Target, Immunity protein 22 from Lachnospiraceae (possibly one domain of it): MADKNGTRISYVEEDYLSLWLCKTESEEVLYQYVEKDYKVDDCEEIKFQLGRDFNIYWYDEDFFEASFSDSLKGWDLLEGHSYIENLLPILKEKYQDVINDTYNGVIIFYNFKYDGNVMEIKNDKYGYFRFIGSFEYQY
Starting antibody Fv, heavy chain (HC) then light chain (LC): VH: EVQLVQSGAEVKKPGSSVKVSCKASGYTFDSNFINWVRQAPGQGLEWMGEILASFGIEFYAQKFQGRVTITADKSTSTAYMELSSLRSEDTAVYYCARDLIDYVVIQGLDYWGQGTTVTVSS VL: DIQMTQSPSSLSASVGDRVTITCRISENIYNYFAWYQQKPGKAPKLLIYAADNLEDGVPSRFSGSGSGTDFTLTISSLQPEDFATYYCQHHLHSRLTFGQGTKLEIK

The predicted pose of the binder on its target:
């Protein structure tokens, strides 16, 4: 449902997931970036920092995963996330030079198809964040 | 004034390694990507990789994966590119270049070093 | 794999001519795209960033257009100093790639 201004973009899309990789200083900082702050009273405002950076107004908190690791890297960093095994062949074929050892965090929005124009964010407070892609998935 | 000053020309034998330096001044060094681009004689530009020192982030072109190492020393504002197992096809001018990162990543190499000629010959 | 084709590979033109150089890319890269000029013995110079933004200090006769998969550099009236090699460049998913180049020569 568009708001009365018709300017809000919704990325809700069943059977898609949207994947970000990131480098943050800690797990706490990663979650501060993506979690909603319900102390924001203005219903028109974006309530989470990832949304402010990528112009995303909403995601379903029941369909969200994130992880941080000091030790897991590359493909191992993606291990344990829901539905990743179905995506691994596609990711290895098309993104093997993108998904590398530099990242320490993962953010996934399920039932979500991001197609905005912002692909990379350097946020001095939170870290470096890269949108990898939106992928069809099967549960 | 933004400047990128590179180390001098090198002559190398096949099978050896070369390490080219790129000293930055006039801006906050570790807040921007430094990219490495080479150009063989009479040929086009070829991207090799990049580093963002503030977050320890490195990306490499697939062609050079395993042979190239890009590093940075924040204390001297200097980036380095090391290419190993040199062959005659690696004879080229090697450039460093800055990519300005804003809040939304900017798409452009706006300042370039003067280039470093590396000649690989027996 | 992202494929990029820069056209033409070379071009002969006269001072005052309008010229266009194109790059076509096999995937949508939005506006993550730039144009460079290079003269012999010199490092490349950024002309256009984010597809259509003129870099500071670049003459207004240069313009960029396009988004997605098709991008164009236009020089509205060639000057003697514009005879050079031009490169397009895209950046998506940590893949930074230059086009093969277009050598612009005096007729």
């Amino acid at each position: 449902m568009a708001d009365k201004n018709g300017t809000r973009i919704s990325y809700v899309e069943e059977d898609y997931l949207s994947l970000w990789l990131c480098k943050t200083e800690s797990e706490e900082v990663l979650y501060q970036y993506v979690e909603k702050d319900y102390k924001v009273d203005d219903c028109e405002e974006i309530k989470f920092q990832l949304g402010r950076d990528f112009n995303i107004y909403w995601y379903d908190e029941d369909f969200f995963e994130a992880s941080f690791s000091d030790s897991l890297k590359g493909w191992d960093l993606l291990e344990g996330h829901s539905y990743i095994e179905n995506l691994l062949p596609i990711l290895k074929e098309k993104y093997q030079d993108v998904i590398n050892d530099t990242y320490n965090g993962v953010i996934i929005f399920y039932n979500f198809k991001y197609d905005g124009n912002v692909m990379e964010i350097k946020n001095d407070k939170y870290g470096y964040f890269r949108f990898i892609g939106s992928f069809e998935y099967q549960y | 004034e933004v400047q990128l000053v590179q180390s001098g020309a090198e002559v190398k034998k096949p099978g050896s390694s070369v390490k080219v330096s790129c000293k930055a001044s006039g801006y906050t060094f570790d807040s921007n990507f430094i990219n490495w681009v080479r150009q063989a004689p009479g040929q086009g530009l070829e991207w090799m990789g990049e580093i963002l020192a503030s977050f320890g982030i490195e990306f490499y072109a697939q062609k050079f994966q395993g042979r190239v190492t890009i590093t940075a020393d924040k204390s001297t504002s200097t980036a380095y590119m090391e290419l190993s197992s040199l062959r005659s096809e690696d004879t080229a001018v090697y450039y460093c270049a800055r990519d300005l990162i804003d809040y939304v990543v900017i798409q452009g190499l706006d300042y370039w070093g003067q280039g470093t000629t590396v000649t690989v010959s027996s | 794999d992202i494929q990029m084709t820069q056209s033409p590979s070379s071009l002969s033109a006269s001072v005052g001519d309008r010229v266009t150089i194109t790059c076509r890319i096999s995937e949508n890269i939005y506006n993550y795209f730039a144009w460079y000029q290079q003269k012999p013995g010199k490092a490349p110079k950024l002309l256009i960033y984010a597809a259509d933004n003129l870099e500071d200090g670049v003459p207004s006769r240069f313009s960029g257009s396009g988004s997605g998969t098709d991008f164009t550099l236009t020089i509205s009236s060639l000057q003697p100093e514009d005879f050079a090699t031009y490169y397009c460049q895209h950046h998506l998913h940590s893949r930074l790639t230059f086009g093969q180049g277009t050598k612009l020569e005096i007729k």

Residues are numbered sequentially along each chain as shown. No binding was measured here: the structures and the effects of every swap are computed by a structure prediction model.

The site on the target is mixed. Strand residues K23, E120, K122, Y126, G127, Y128 and R130 form much of it, loop residues N100, T102, Y103, N117, V118, M119 and D124 border it, and D53, Y95, D97 and V98 come from helices. It therefore offers aromatic and greasy surface beside both positive and negative charges. In the starting model, HC F33, F55, I57 and F59 cover the area around K23, T102 and Y128. HC Y103 reaches D53, and HC V104 and V105 lie against V118 and E120. On the light chain, Y30, Y32 and L92 gather around M119, while H93, S94 and R95 sit near V98, R130 and D97. This design is the first baseline.

The first variant pairs HC F55W with HC I57L, both in CDR-H2. Predicted affinity is unchanged, so the baseline stays. F55 contacts K122, G127 and Y128; W55 shifts toward T24, E25, Y126 and G127 while its backbone keeps a hydrogen bond to K23. L57 still rests on K23 and Y128, as I57 does. Both swaps preserve large hydrophobic side chains, which probably explains the tolerance.

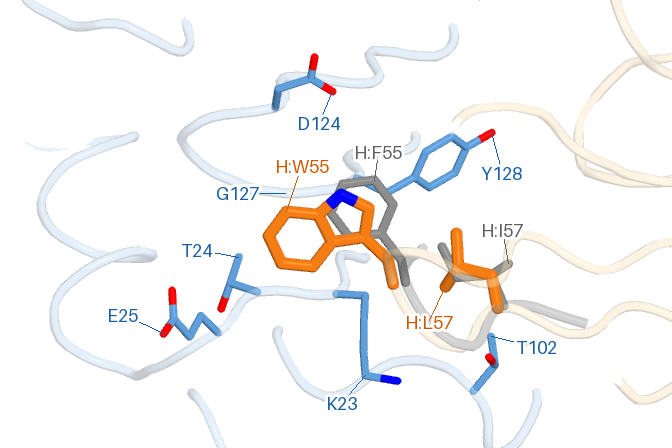
Close-up of HC F55W and HC I57L near target K23, Y126-side neighbors G127 and Y128, and T24, with the old side chains gray, the new ones orange and the target's residues blue. Each close-up shows one of several predicted models, with close polar atoms joined by dashes; the text follows the consensus of the predictions, so the two can differ.

Next is HC D102E in CDR-H3, and the variant ranks level with the baseline, which is kept. D102 only grazes target K122, and E102 has no lasting contact at all. The swap keeps the negative charge and adds a little length, so a small effect is plausible at a position that does so little.

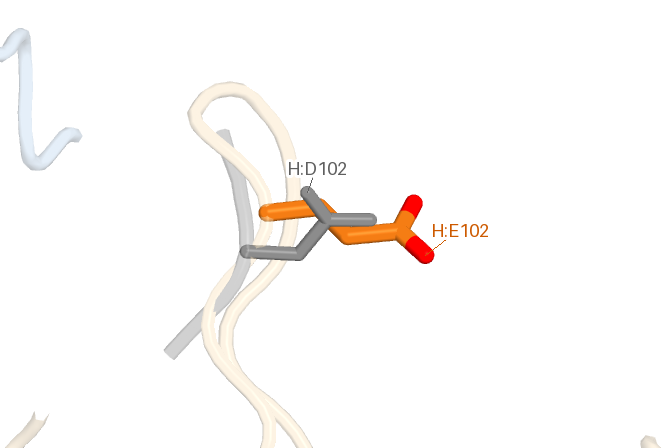
Close-up of HC D102E, where no target residue is close enough to be drawn.

LC Y32S in CDR-L1 is then combined with LC L92I in CDR-L3. Predicted binding is weaker, and the baseline stays. Y32 lies against M119 and its side chain hydrogen-bonds to that residue's backbone; S32 does neither. I92 keeps only a light touch on M119, where L92 had a fuller contact. The likely reason is lost side-chain coverage of M119, though the pair doesn't show which swap costs more.

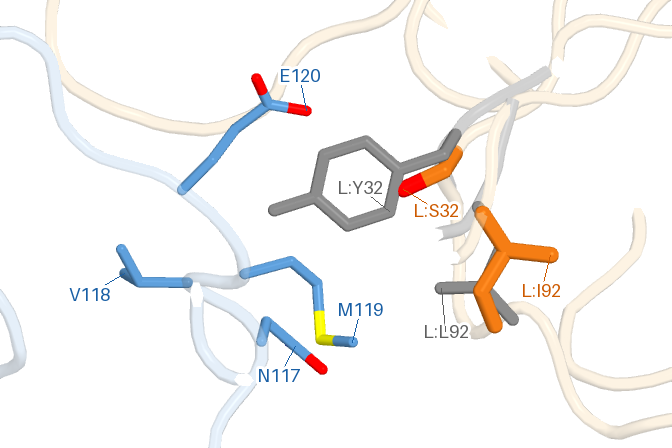
Close-up of LC Y32S and LC L92I near target N117, V118, M119 and E120.

HC S31F in CDR-H1 comes with HC Y103G in CDR-H3. This variant ranks lower than the baseline and isn't carried forward. F31 gains contact with D124, but G103 gives up the hydrogen bond and packing that Y103 makes with D53, leaving slight contact with I121 and K122. Glycine has no side chain to replace the tyrosine's, which may account for the loss, but the effect of F31 isn't separated from it.

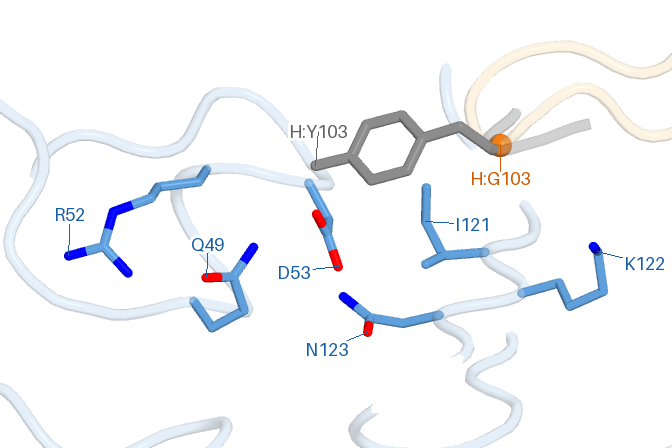
Close-up of HC Y103G near target R52, D53, I121 and K122.

HC S31D and HC D102E are tried together, and predicted affinity holds steady. The baseline remains. Residues 31 and 102 each make only a marginal contact with K122 before and after. Two acidic side chains near a lysine might be expected to help, yet neither forms a salt bridge in the model, which fits the flat result.

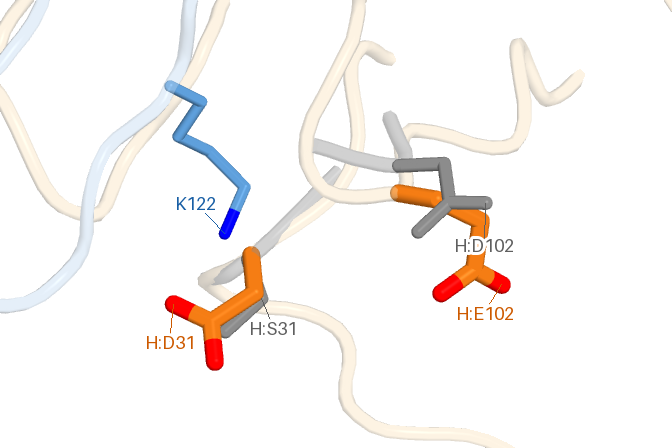
Close-up of HC S31D and HC D102E near target K122.

With HC S54E in CDR-H2, the prediction again doesn't move, and S54 is retained in the baseline. S54 meets K122 only in passing, whereas E54 forms a salt bridge with it. E54 also comes close to the acidic D124, and this repulsion may offset the new attraction.

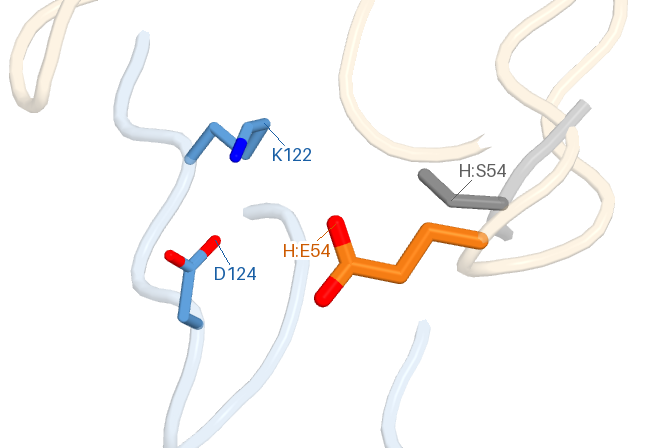
Close-up of HC S54E near target K122 and D124.

HC L52S in CDR-H2 is joined by LC Y32S in CDR-L1. The pair is predicted to impair binding severely, and the baseline stays. L52 starts with a slight contact to Y128, and Y32 with its packing and hydrogen bond at M119. The model can't place this variant reliably, so its new contacts can't be read. Both swaps replace a large side chain with a small polar one, a plausible cause, but their shares can't be divided.

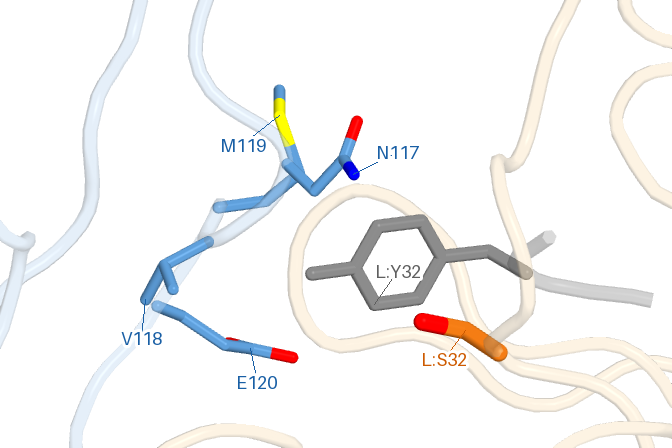
Close-up of LC Y32S near target N117, V118, M119 and E120.

HC I57V in CDR-H2 and LC H93D in CDR-L3 come as a pair. Predicted affinity increases, and both swaps enter the baseline. V57 keeps the contacts of I57 with K23 and Y128. H93 touches Y95, V98 and I132; D93 instead forms a salt bridge with R130 and a hydrogen bond to Y103, and still meets V98, although it also sits near the like-charged E120. The new charge pairing with R130 is a reasonable explanation, but the variant doesn't isolate it from I57V.

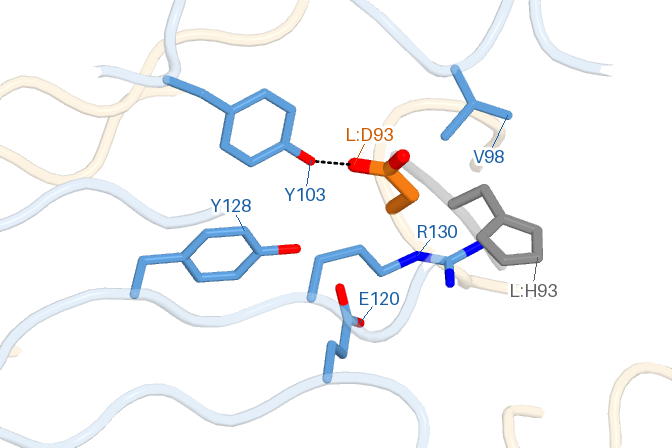
Close-up of LC H93D near target V98, Y103, E120 and R130, with the old binder laid onto the new pose.

HC D102E is now tested on the new baseline. It is predicted to make no difference, and D102 is kept. Neither the aspartate nor the glutamate has a stable contact with the target here. A contact between HC Y103 and N123 disappears, with no visible cost. Because the swap conserves charge away from any partner, a neutral result is unsurprising.

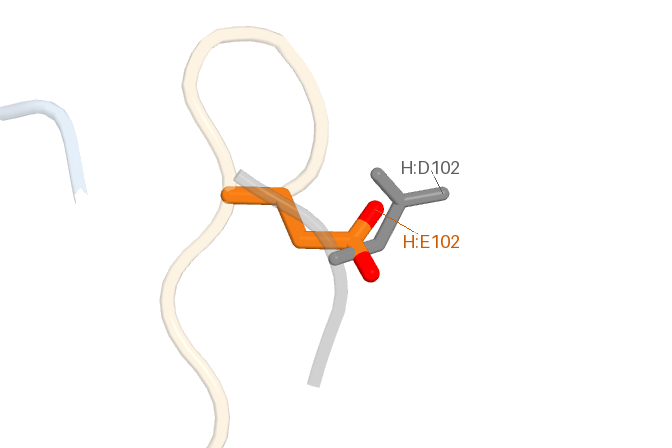
Close-up of HC D102E on the updated baseline, where no target residue is close enough to be drawn.

HC F55Y in CDR-H2 ranks on a par with the baseline, so F55 stays. Both residues lie against Y126 and G127, and both keep the backbone hydrogen bond to K23. Y55 adds side-chain hydrogen bonds to the backbones of D124 and G127, but no predicted gain follows. The shared aromatic ring probably matters more than the added hydroxyl.

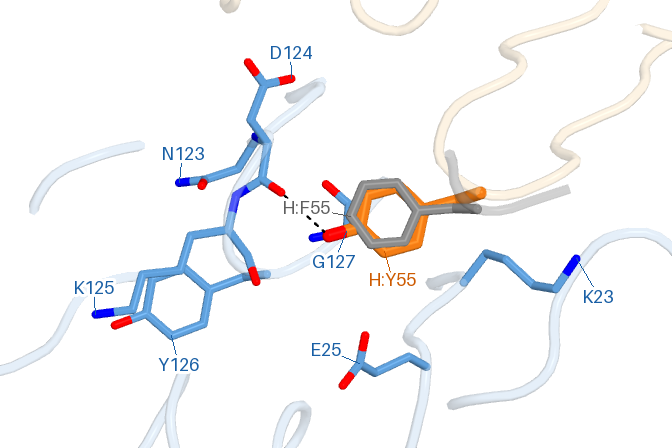
Close-up of HC F55Y near target K23, D124, Y126 and G127.

HC E58L, also in CDR-H2, leaves predicted binding as it was, and E58 is retained. The one contact at this position is a hydrogen bond from the residue's backbone to T102, and it survives the swap. That suggests the side chain, charged or greasy, contributes little here.

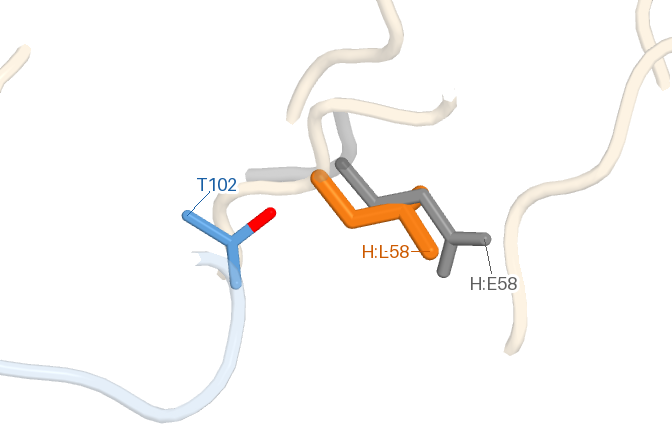
Close-up of HC E58L near target T102.

HC V57Y puts a large aromatic residue in the middle of the same loop. Predicted affinity decreases sharply, and V57 stays. V57 rests on K23 and Y128; Y57 leaves Y128 for T24 and makes side-chain hydrogen bonds to the backbones of T24 and E25. Nearby, HC F33 also loses Y128. The new hydrogen bonds evidently don't compensate, and the tyrosine's bulk is the likely problem.

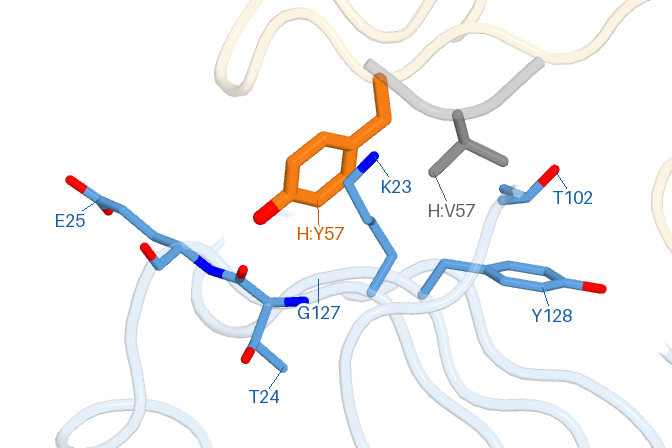
Close-up of HC V57Y near target K23, T24, E25 and Y128.

LC Y30K in CDR-L1 is a single swap. It is predicted to improve binding, and K30 joins the baseline. Y30 lies against N117 and M119, while K30 keeps only M119. The listed contacts shrink rather than grow, so they don't explain the gain.

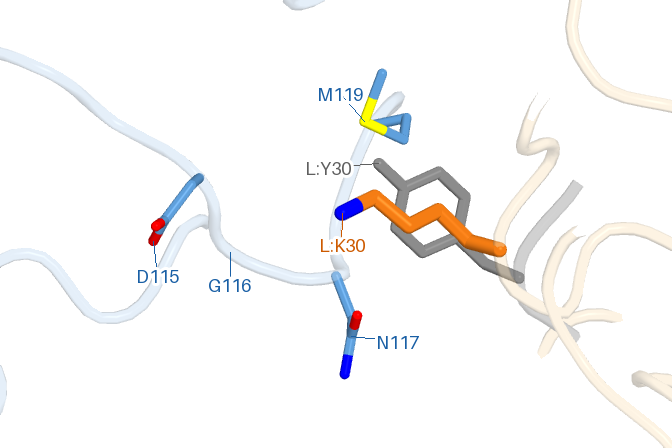
Close-up of LC Y30K near target D115, G116, N117 and M119.

HC N32Y in CDR-H1 is paired with HC I101D in CDR-H3. The variant ranks higher, and both swaps are carried forward. N32 has no lasting contact, and Y32 only brushes K122. I101 also touches K122 lightly, whereas D101 makes a backbone hydrogen bond to it. Elsewhere, HC V105 gains a backbone-to-backbone hydrogen bond with E120, and LC K30 trades M119 for a side-chain hydrogen bond to the backbone of G116. An acidic residue beside K122 is a plausible benefit, but N32Y could share the credit.

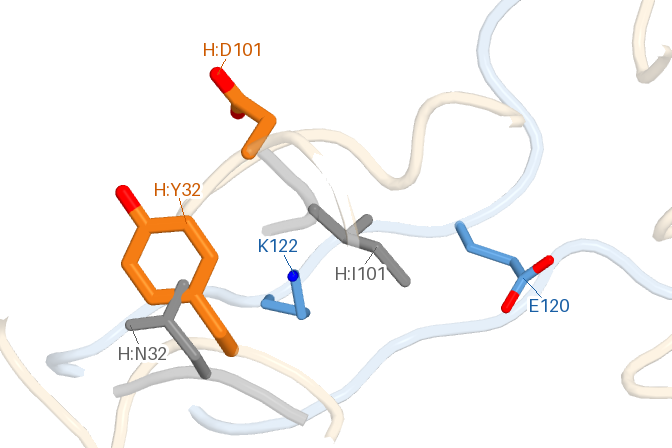
Close-up of HC I101D and HC N32Y near target E120 and K122.

HC Y32R and HC F59L are tried together. Predicted binding is weaker, so Y32 and F59 remain. R32 touches K122 as lightly as Y32 does. F59 packs against N100, T102, Y103 and Y128, while L59 only skims the same four. The smaller, non-aromatic side chain probably covers them less well, though placing arginine near a lysine may also hurt.

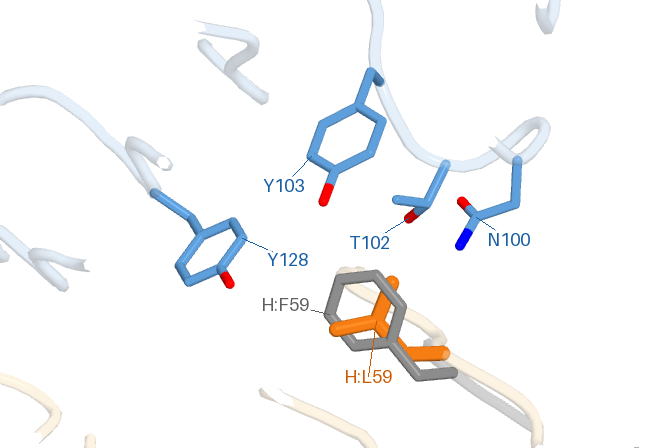
Close-up of HC F59L near target N100, T102, Y103 and Y128.

HC V105N in CDR-H3 is combined with LC Y32K in CDR-L1. Predicted affinity falls steeply, and the baseline is kept. V105 lies against E120 and K122 and shares a backbone-to-backbone hydrogen bond with E120; N105 holds none of this. Y32 packs on M119 and hydrogen-bonds to the backbones of N117 and M119, while K32 merely grazes both. Two well-used hydrophobic contacts are lost at once, a likely cause that can't be split between the swaps.

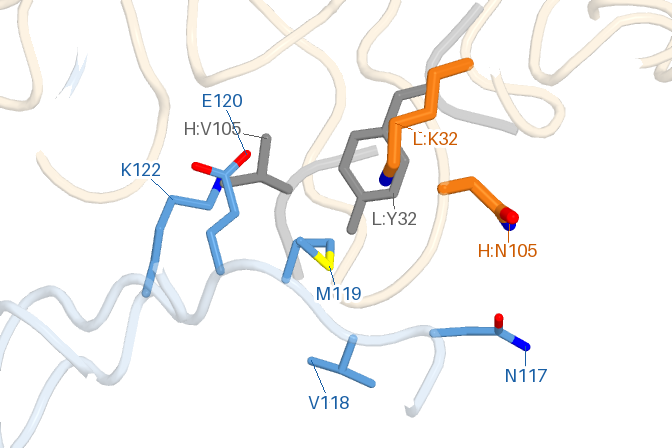
Close-up of LC Y32K and HC V105N near target N117, M119, E120 and K122.

LC Y32H tests the same light-chain position alone. Predicted affinity stays level, and Y32 is retained. H32 still packs on M119 and hydrogen-bonds to the backbone of N117, losing only the hydrogen bond to M119. Histidine is also aromatic and polar, which may be why it can stand in for tyrosine.

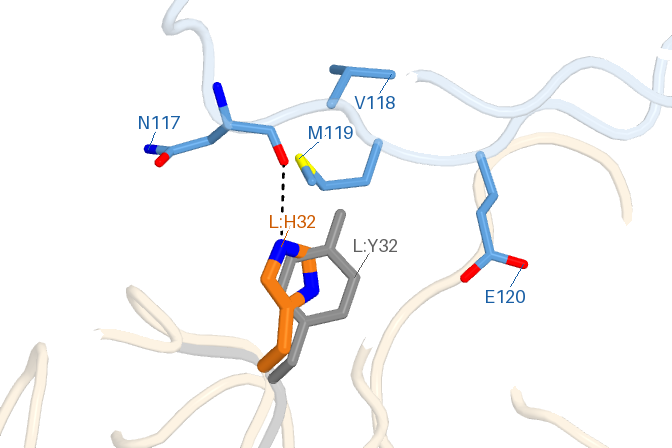
Close-up of LC Y32H near target N117, V118, M119 and E120.

The best design overall carries HC N32Y, I57V and I101D with LC Y30K and H93D, and its predicted affinity is far higher than the starting design's. Its sequence, heavy chain then light chain: VH: EVQLVQSGAEVKKPGSSVKVSCKASGYTFDSYFINWVRQAPGQGLEWMGEILASFGVEFYAQKFQGRVTITADKSTSTAYMELSSLRSEDTAVYYCARDLDDYVVIQGLDYWGQGTTVTVSS VL: DIQMTQSPSSLSASVGDRVTITCRISENIKNYFAWYQQKPGKAPKLLIYAADNLEDGVPSRFSGSGSGTDFTLTISSLQPEDFATYYCQHHLDSRLTFGQGTKLEIK

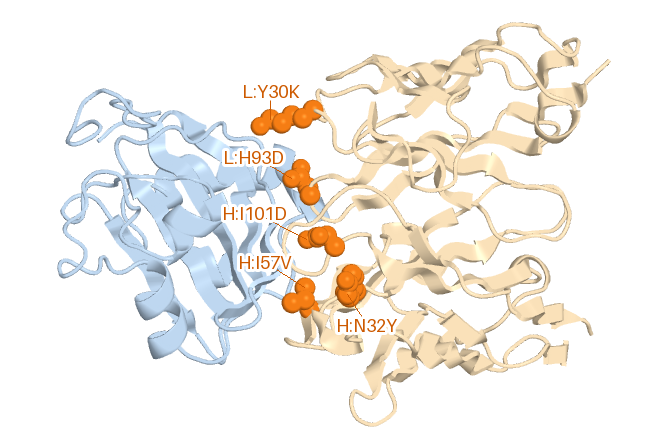
The whole final complex, with the target pale blue, the binder pale orange and the side chains that differ from the start shown as orange spheres.

For this target, the predictions favor a hydrophobic heavy-chain surface over K23, T102 and Y128. HC 55 accepts phenylalanine, tyrosine or, alongside I57L, tryptophan. HC 57 suits a compact aliphatic residue, and tyrosine there is best avoided. HC F59 and V105 appear worth keeping, as does HC Y103 for its contact with D53, although each was changed only alongside another swap. On the light chain, position 32 favors an aromatic residue that can hydrogen-bond near N117 and M119: histidine holds up alone, while serine and lysine appear only in weaker pairs.

Charge seems to help when it meets its opposite. Aspartate at LC 93 pairs with R130, and aspartate at HC 101 sits by K122, though each arrived with a second swap. Lysine at LC 30 is favored on its own evidence, for reasons the contacts leave open. An added acid isn't enough by itself, as HC S54E shows when it reaches K122 but also nears D124. HC 58 and 102 tolerate the swaps tried and offer little leverage, so effort is better spent on preserving the contacts around M119, E120 and Y128.